The target is the peptidase C4 domain of genome polyprotein 1 from barley mild mosaic virus.

Target sequence: ATLEGMTMKPMSAFTIDSAKMVGFIKTAKDTLNCILYGDWIIAPAHIQQGEGDITFIFQHTQFTTTTERLASYGIRQFKGLDLVVIRRPQQIRAVKKDMRASILDTPTEVQMLYLSTKGGKYQVSTSAVCFPHYNNRWGHVISTAEGMCGCIVFNPTTNHIVGIHVSYNDTRRRNEFQAFTSDVLTTINAPGHEIPFSPWVFDWKFCGYTTKPRNMQSAP

Starting minibinder: MKNLSEEELKKIADSLYEFVKEKNSKEGVTFSDLHDFLDSLNVKGFYLSNLEFTEKPSKDGKDAFDQKITFENEDGVKSELSGPVSDKPISN

In silico complex, binder last:
């Protein structure tokens, strides 16, 4: 049967809480992956390119802002790295760090954990050994698809996140991920806490909309 | 199956308002508290299925969000509340 031959990757390396660390970023150009890590969101740096709305989606919660406002929040950039760290908007619930982040310093076996842009299902790749490239990027031969940029790259032996998928390197004919540096780890391990927000007065619009039937399959 | 009526949605909104008011009179409310409260709701088999926040530009220094709360039953029928979220104190 088809289920035996392909998609039943060993999910035993994960709990449901580990999968909750992966979400989507929707921009005007694409839908990508990102990582919710404590009080931080780790994302590819190129999400800053372009204009318009940026939406972060984790489980059943969405937070929409603009490229301009995101830049003014104080996105932490890291020289030479294709990743940024964004303070988690308090509207997005924090999740348990079932996978910890760590430094990768020797060739090792990695896998990817991602949300598929086709249907929004959590997926785990096959494994491959990675090797160092420039700027703390590491190459590997695991196949990737559209929308996997920003997904978790992890060491299945330690169950540690070691970086995010970023690009294909045409010269080396390898996919690349951006591994974490100590500076990145210091940032994403910084403590945070929720701050009570001021009470507000609700001016609700009661929208008893009749939604479309369950068989709505065409999305814009 | 029918979506929730306006009266039923108003009751949810009133309950949310009272929750926030009560929490703020004691220790303050966080967005985690909001998530927990909404997750606990089940009205006629409708449960929280989506929570959206959209930042709004502000010209008078009053930052705000539009908020949309979607409830769904087991048949996939959806009902929504939406509205602006102000950061002004309720106790005023």
């Amino acid at each position: 049967a088809t289920l035996e031959g392909m998609t039943m990757k060993p999910m035993s390396a994960f709990t449901i809480d580990s999968a909750k660390m992966v979400g989507f970023i929707k921009t005007a150009k694409d839908t990508l992956n990102c990582i919710l890590y404590g009080d931080w969101i780790i994302a590819p740096a190129h999400i800053q390119q372009g204009e318009g709305d940026i939406t972060f989606i984790f489980q059943h919660t969405q937070f929409t802002t603009t490229t301009e406002r995101l830049a003014s929040y104080g996105i932490r950039q890291f020289k030479g790295l294709d990743l940024v760290v964004i303070r988690r908007p308090q509207q997005i619930r924090a999740v348990k760090k079932d996978m910890r982040a760590s430094i990768l310093d020797t060739p090792t076996e990695v896998q990817m954990l991602y949300l598929s842009t086709k249907g929004g299902k959590y997926q785990v790749s096959t494994s491959a050994v990675c090797f160092p490239h420039y700027n703390n990027r590491w190459g590997h031969v695991i196949s990737t698809a559209e929308g996997m940029c920003g997904c978790i790259v992890f060491n299945p032996t330690t169950n540690h996140i070691v970086g995010i998928h970023v690009s294909y390197n045409d010269t080396r004919r390898r996919n690349e991920f951006q591994a974490f540096t100590s500076d990145v780890l210091t940032t994403i391990n910084a403590p945070g806490h929720e701050i009570p927000f001021s009470p507000w007065v609700f001016d609700w619009k009661f929208c008893g909309y009749t939604t479309k039937p369950r068989n709505m399959q065409s999305a814009p | 199956m029918k979506n929730l009526s306006e009266e039923e949605l108003k009751k949810i909104a009133d309950s949310l308002y009272e929750f926030v008011k009560e929490k703020n009179s004691k220790e303050g409310v966080t967005f985690s508290d909001l998530h927990d409260f909404l997750d606990s709701l089940n009205v006629k088999g409708f449960y929280l299925s989506n929570l959206e926040f959209t930042e709004k530009p502000s010209k008078d220094g009053k930052d705000a969000f539009d908020q949309k709360i979607t409830f769904e039953n087991e048949d996939g029928v959806k009902s929504e509340l939406s509205g602006p979220v102000s950061d002004k104190p309720i106790s005023n």

All structures and binding effects described here are computed, not measured.

## Variant 1: Asp87

With lysine in place of the binder's Asp87, the design ranks slightly higher than the start and becomes the reference, the design that the next variant builds on and is compared with. The loop aspartate only grazes target Trp200, and lysine grazes Val201 too. Binder Phe53 also gains packing against target Thr61, but these small changes offer no clear explanation.

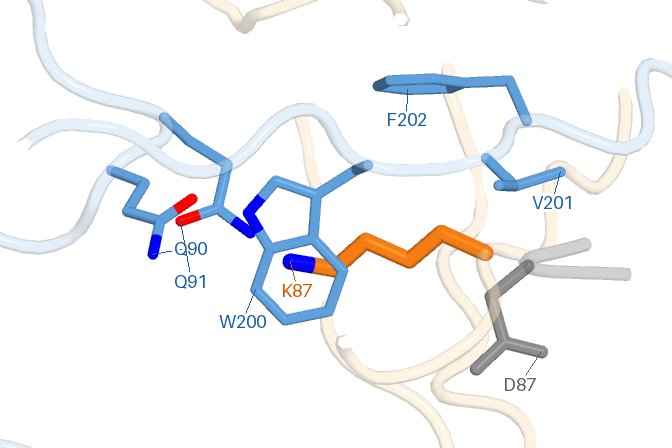
Lysine (orange) in place of Asp87 (gray, overlaid from the old binder), with target residues including Trp200 and Val201 in blue. The close-ups each come from a single predicted structure, whose polar contacts are dashed; the text goes by what most predictions agree on, which may be fewer bonds.

## Variant 2: Ser82 and Ser86

Leucine goes in place of Ser82 in strand 3, and tyrosine in place of Ser86 in the following loop. Predicted affinity is lower, so neither is kept. Both serines make only marginal contact, whereas the leucine and tyrosine form backbone hydrogen bonds with target Gly208 and Val201, respectively. However, the binder shifts and its Asp39 loses a salt bridge to target Arg93, which may outweigh those gains.

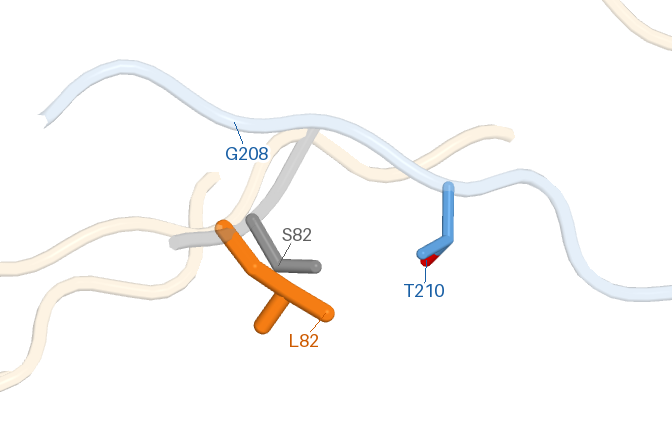
Leucine in place of Ser82, with target Gly208 and Thr210.

## Variant 3: Asp63 and Gln67

Strand 2 receives leucine in place of both Asp63 and Gln67. Computed binding goes up, making this the reference. Position 63, previously without a stable contact, now rests against target Trp200, while position 67 stays against Trp204. Nonpolar side chains plausibly suit these aromatic rings better, though neither mutation is tested alone.

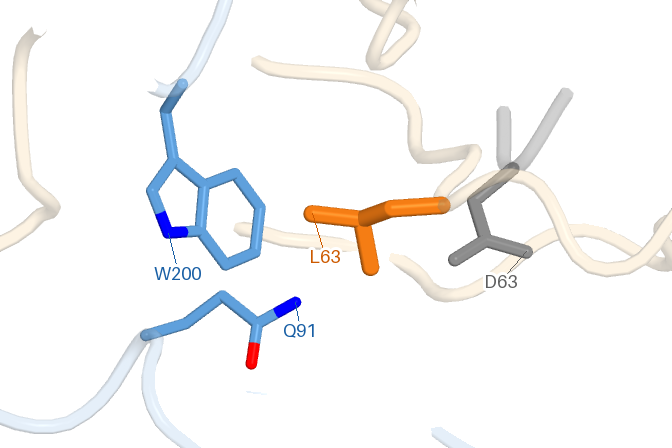
Leucine in place of Asp63, with target Gln91 and Trp200.

## Variant 4: Ala13, Lys26, Glu52 and Glu80

This variant has serine in place of Ala13 and Lys26, asparagine in place of Glu52 and histidine in place of Glu80. It ranks about level with the reference, which stays. In helix 1, position 13 trades packing against target Phe206 for a hydrogen bond and packing with Trp204. In strand 3, His80 engages target Tyr209 and Thr211. The binder also moves, and its Phe53 leaves target Phe63, so gains and losses may cancel.

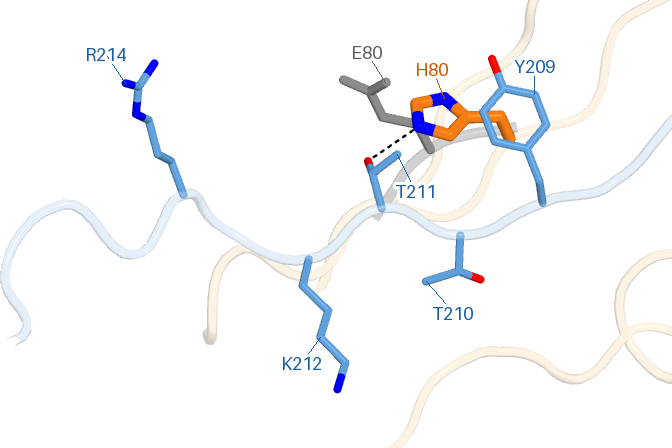
Histidine in place of Glu80, with target Tyr209, Thr210 and Thr211.

## Variant 5: Val29 and Leu51

Phenylalanine in place of Val29 and isoleucine in place of Leu51 leave predicted affinity essentially unchanged, and both are dropped. Loop position 29 still lies against target Trp200 and adds a backbone hydrogen bond to Ser198. In strand 1, position 51 pairs with target His60 and Gln62 through its backbone, which either side chain allows.

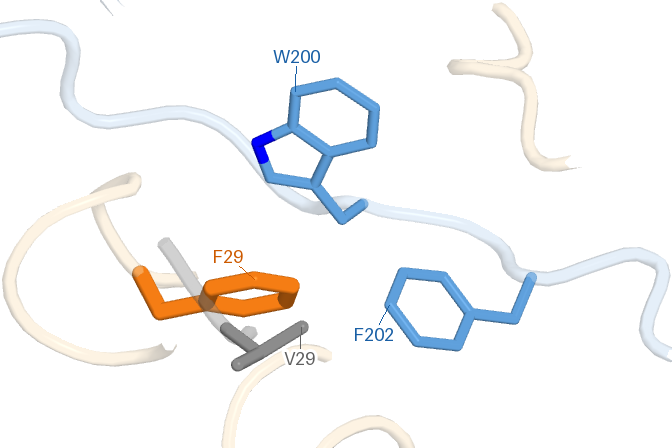
Phenylalanine in place of Val29, with target Trp200 and Phe202.

## Variant 6: Lys10, Phe31, Asp36 and Glu80

The binder takes serine in place of Lys10, asparagine in place of Phe31, tryptophan in place of Asp36 and aspartate in place of Glu80. It ranks far lower and is discarded. In helix 2, Phe31's packing against target Gln90, Gln91 and Trp200 gives way to hydrogen bonds, and position 36 loses its salt bridge to target Arg93. Disrupting this helix's contacts probably costs more than Asp80 recovers through a salt bridge to target Arg214.

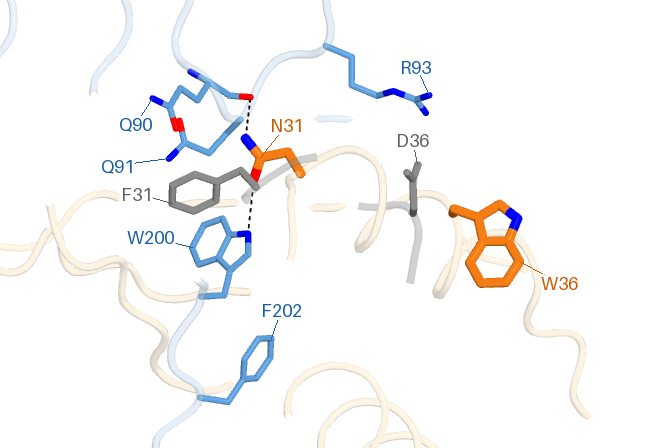
Asparagine in place of Phe31 and tryptophan in place of Asp36, with target Gln90, Gln91, Arg93 and Trp200.

## Variant 7: Asn3, Lys10, Asp36 and Leu67

With tyrosine in place of Asn3 and Lys10, serine in place of Asp36 and methionine in place of Leu67, the variant underperforms in silico and is set aside. Both tyrosines create contacts, Tyr3 with target Thr211 through Pro213 and Tyr10 with target Phe206. Ser36, however, offers target Arg93 only a hydrogen bond, so the missing negative charge is a possible cause.

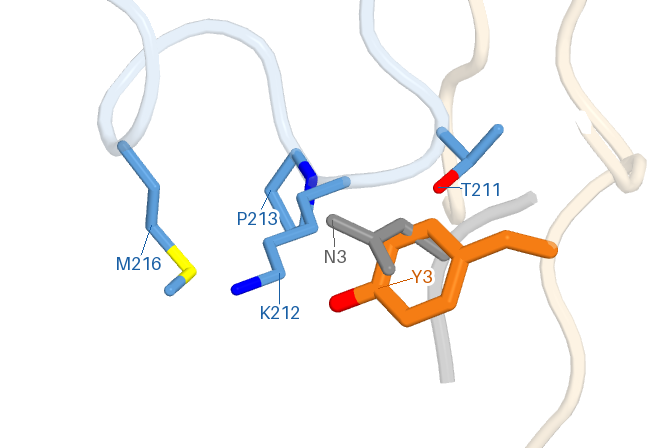
Tyrosine in place of Asn3, with target Thr211, Lys212 and Pro213.

## Variant 8: Ala13, Asn50, Phe65 and Glu80

The mutations are serine in place of Ala13, lysine in place of Asn50, arginine in place of Phe65 and histidine in place of Glu80. Predicted affinity is slightly higher, and all four enter the reference. Ser13 again hydrogen-bonds to target Trp204. Glancing contacts give way to packing: Lys50 against target Gln62, Arg65 against target Trp200, and His80 against target Thr210 and Pro213. Arginine often stacks well on tryptophan, which may help, but no single mutation can be credited.

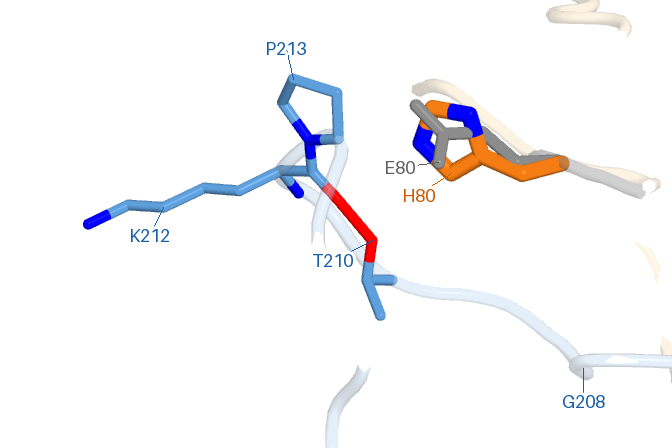
Histidine in place of Glu80, with the old binder overlaid and target Thr210, Lys212 and Pro213 shown.

## Variant 9: Ser13, Leu67, His80 and Val85

Next come methionine in place of Ser13, phenylalanine in place of Leu67, asparagine in place of His80 and tryptophan in place of Val85. Computed binding probably goes down, and the reference stands. Met13 packs more widely than serine but forfeits the hydrogen bond to target Trp204, while position 85 exchanges target Phe202 for Gln91. The added bulk may be why the binder shifts and its strand 1 loses packing against target Thr61 and Gln62.

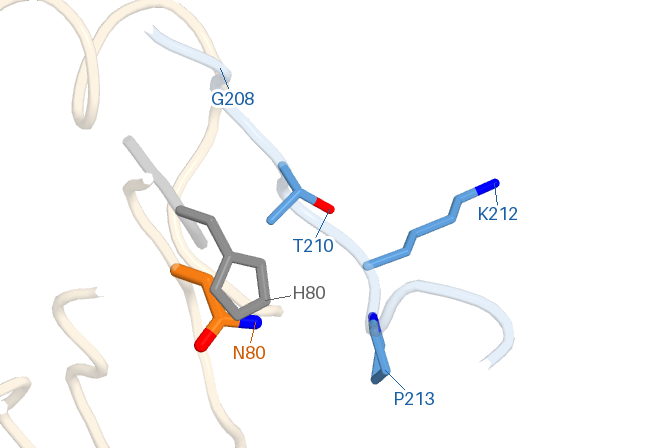
Asparagine in place of His80, with target Thr210, Lys212 and Pro213.

## Variant 10: His80

On its own, asparagine in place of His80 ranks about the same as the reference and is not adopted. Histidine's contacts with target Lys212 and Pro213 are exchanged for hydrogen bonds to Thr210, apparently an even trade. Any decline in variant 9 therefore more likely involves its other mutations.

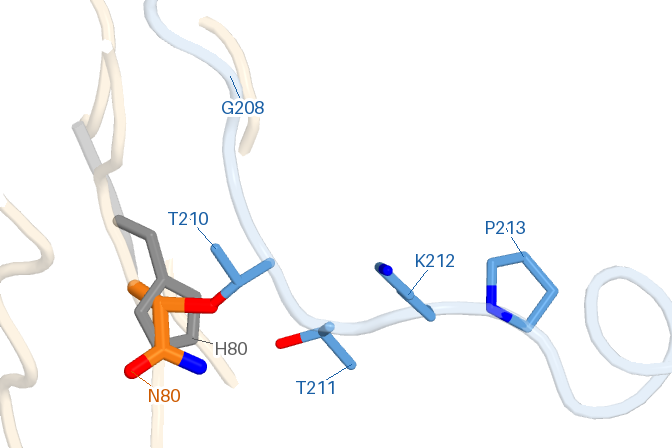
Asparagine in place of His80, with target Thr210 through Pro213.

## Variant 11: Leu4 and Lys50

Isoleucine in place of Leu4 and glutamate in place of Lys50 lower the predicted affinity, so neither carries forward. Loop residue Ile4 gains contact with target Tyr209, and position 50 in strand 1 hydrogen-bonds to target Gln62 instead of packing against it. The binder repositions, separating its His35 from target Thr61 and its Glu55 from packing with target Tyr73, which may account for the drop.

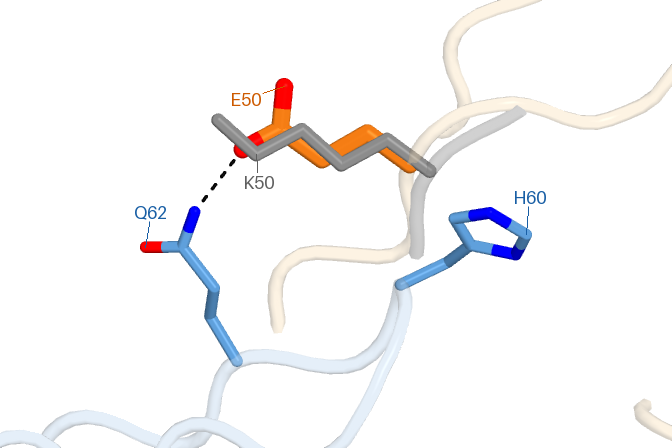
Glutamate in place of Lys50, with target His60 and Gln62.

## Variant 12: Lys50, Leu51, Ser82 and Gly83

This variant puts glutamine in place of Lys50, isoleucine in place of Leu51, valine in place of Ser82 and tryptophan in place of Gly83. Computed binding goes down sharply, and the reference is retained. Positions 82 and 83 lose their faint contacts around target Trp204, Gln50 swaps packing for a hydrogen bond with target Gln62, and Phe31 of the shifted binder leaves target Trp200. Since variant 5 tolerates Ile51, likelier causes are the extra bulk in strand 3 or the loss of Lys50.

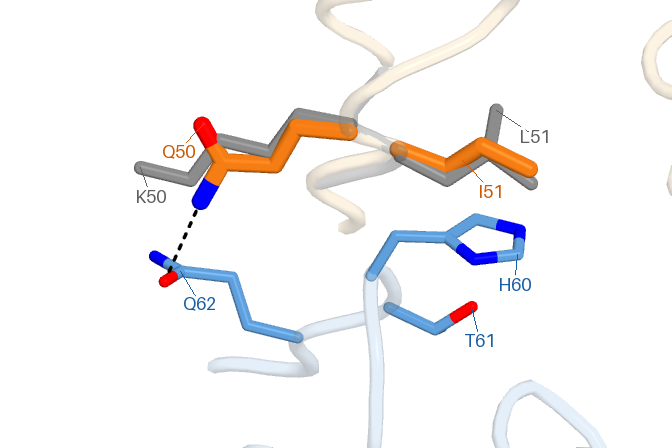
Isoleucine in place of Leu51 and glutamine in place of Lys50, with target His60, Thr61 and Gln62.

## Variant 13: Ser82

Alanine in place of Ser82 makes little difference in silico, and serine stays. Where serine brushes target Trp204 through Cys207, alanine makes a backbone hydrogen bond to Thr211 in a shifted pose, and binder Leu81 comes off target Phe206. The serine hydroxyl seems dispensable.

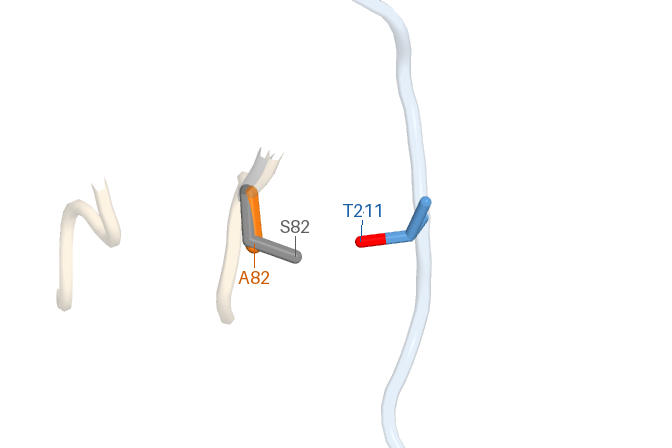
Alanine in place of Ser82, with the old binder overlaid and target Thr211 shown.

## Variant 14: Leu9

With methionine in place of Leu9 in helix 1, predicted affinity holds steady and the reference is unchanged. Although the pose moves, either side chain lies against target Phe206, suggesting that both supply the nonpolar surface this ring favors.

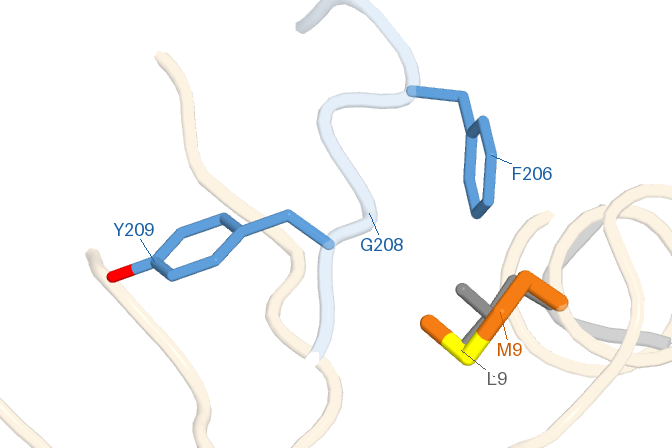
Methionine in place of Leu9, with target Phe206, Gly208 and Tyr209.

## The resulting design

Variant 8 is the best overall and ranks far higher than the start, with a confidently predicted interface. It carries Lys87 from variant 1, Leu63 and Leu67 from variant 3, and its own Ser13, Lys50, Arg65 and His80.

Final sequence: MKNLSEEELKKISDSLYEFVKEKNSKEGVTFSDLHDFLDSLNVKGFYLSKLEFTEKPSKDGKLARDLKITFENEDGVKSHLSGPVSKKPISN

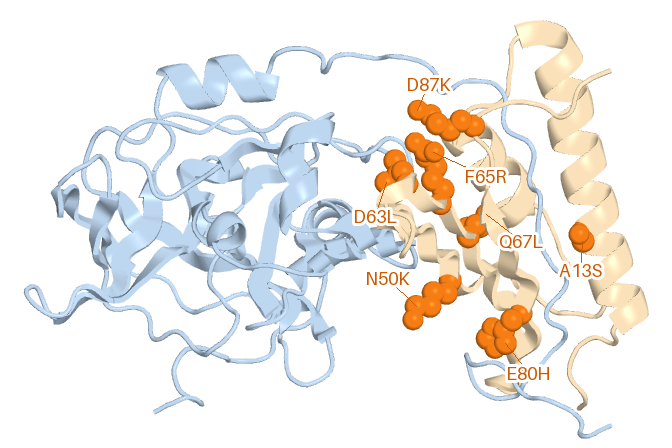
The final complex, with the target pale blue, the binder pale orange and the mutated side chains as orange spheres.

The predictions favor a binder whose strand 1 pairs with target His60, Gln62 and Thr64 through the backbone of positions 51, 53 and 55. In helix 2, they favor aromatic Phe31 against target Gln90, Gln91 and Trp200, and acidic side chains at 36 and 39 for target Arg93.

The target's aromatic loop appears to suit mostly nonpolar partners: binder Leu9 meets its Phe206, and binder Val20, Leu34, Leu67 and Val85 meet its Phe202. Binder Leu63, introduced with Leu67, ends up against target Arg69. Binder Ser13, Lys50, Arg65 and His80 are slightly favored as a group, with asparagine serving about as well at 80.

The predictions disfavor variants that remove Phe31 or the charge at 36, replace Lys50 with glutamate or glutamine, or enlarge positions 82 and 83, although each of these changes is tested only alongside others. Extra contacts with the target's C-terminal tail do not reliably raise computed binding, so preserving helix 2 and the strand pairing appears to matter more.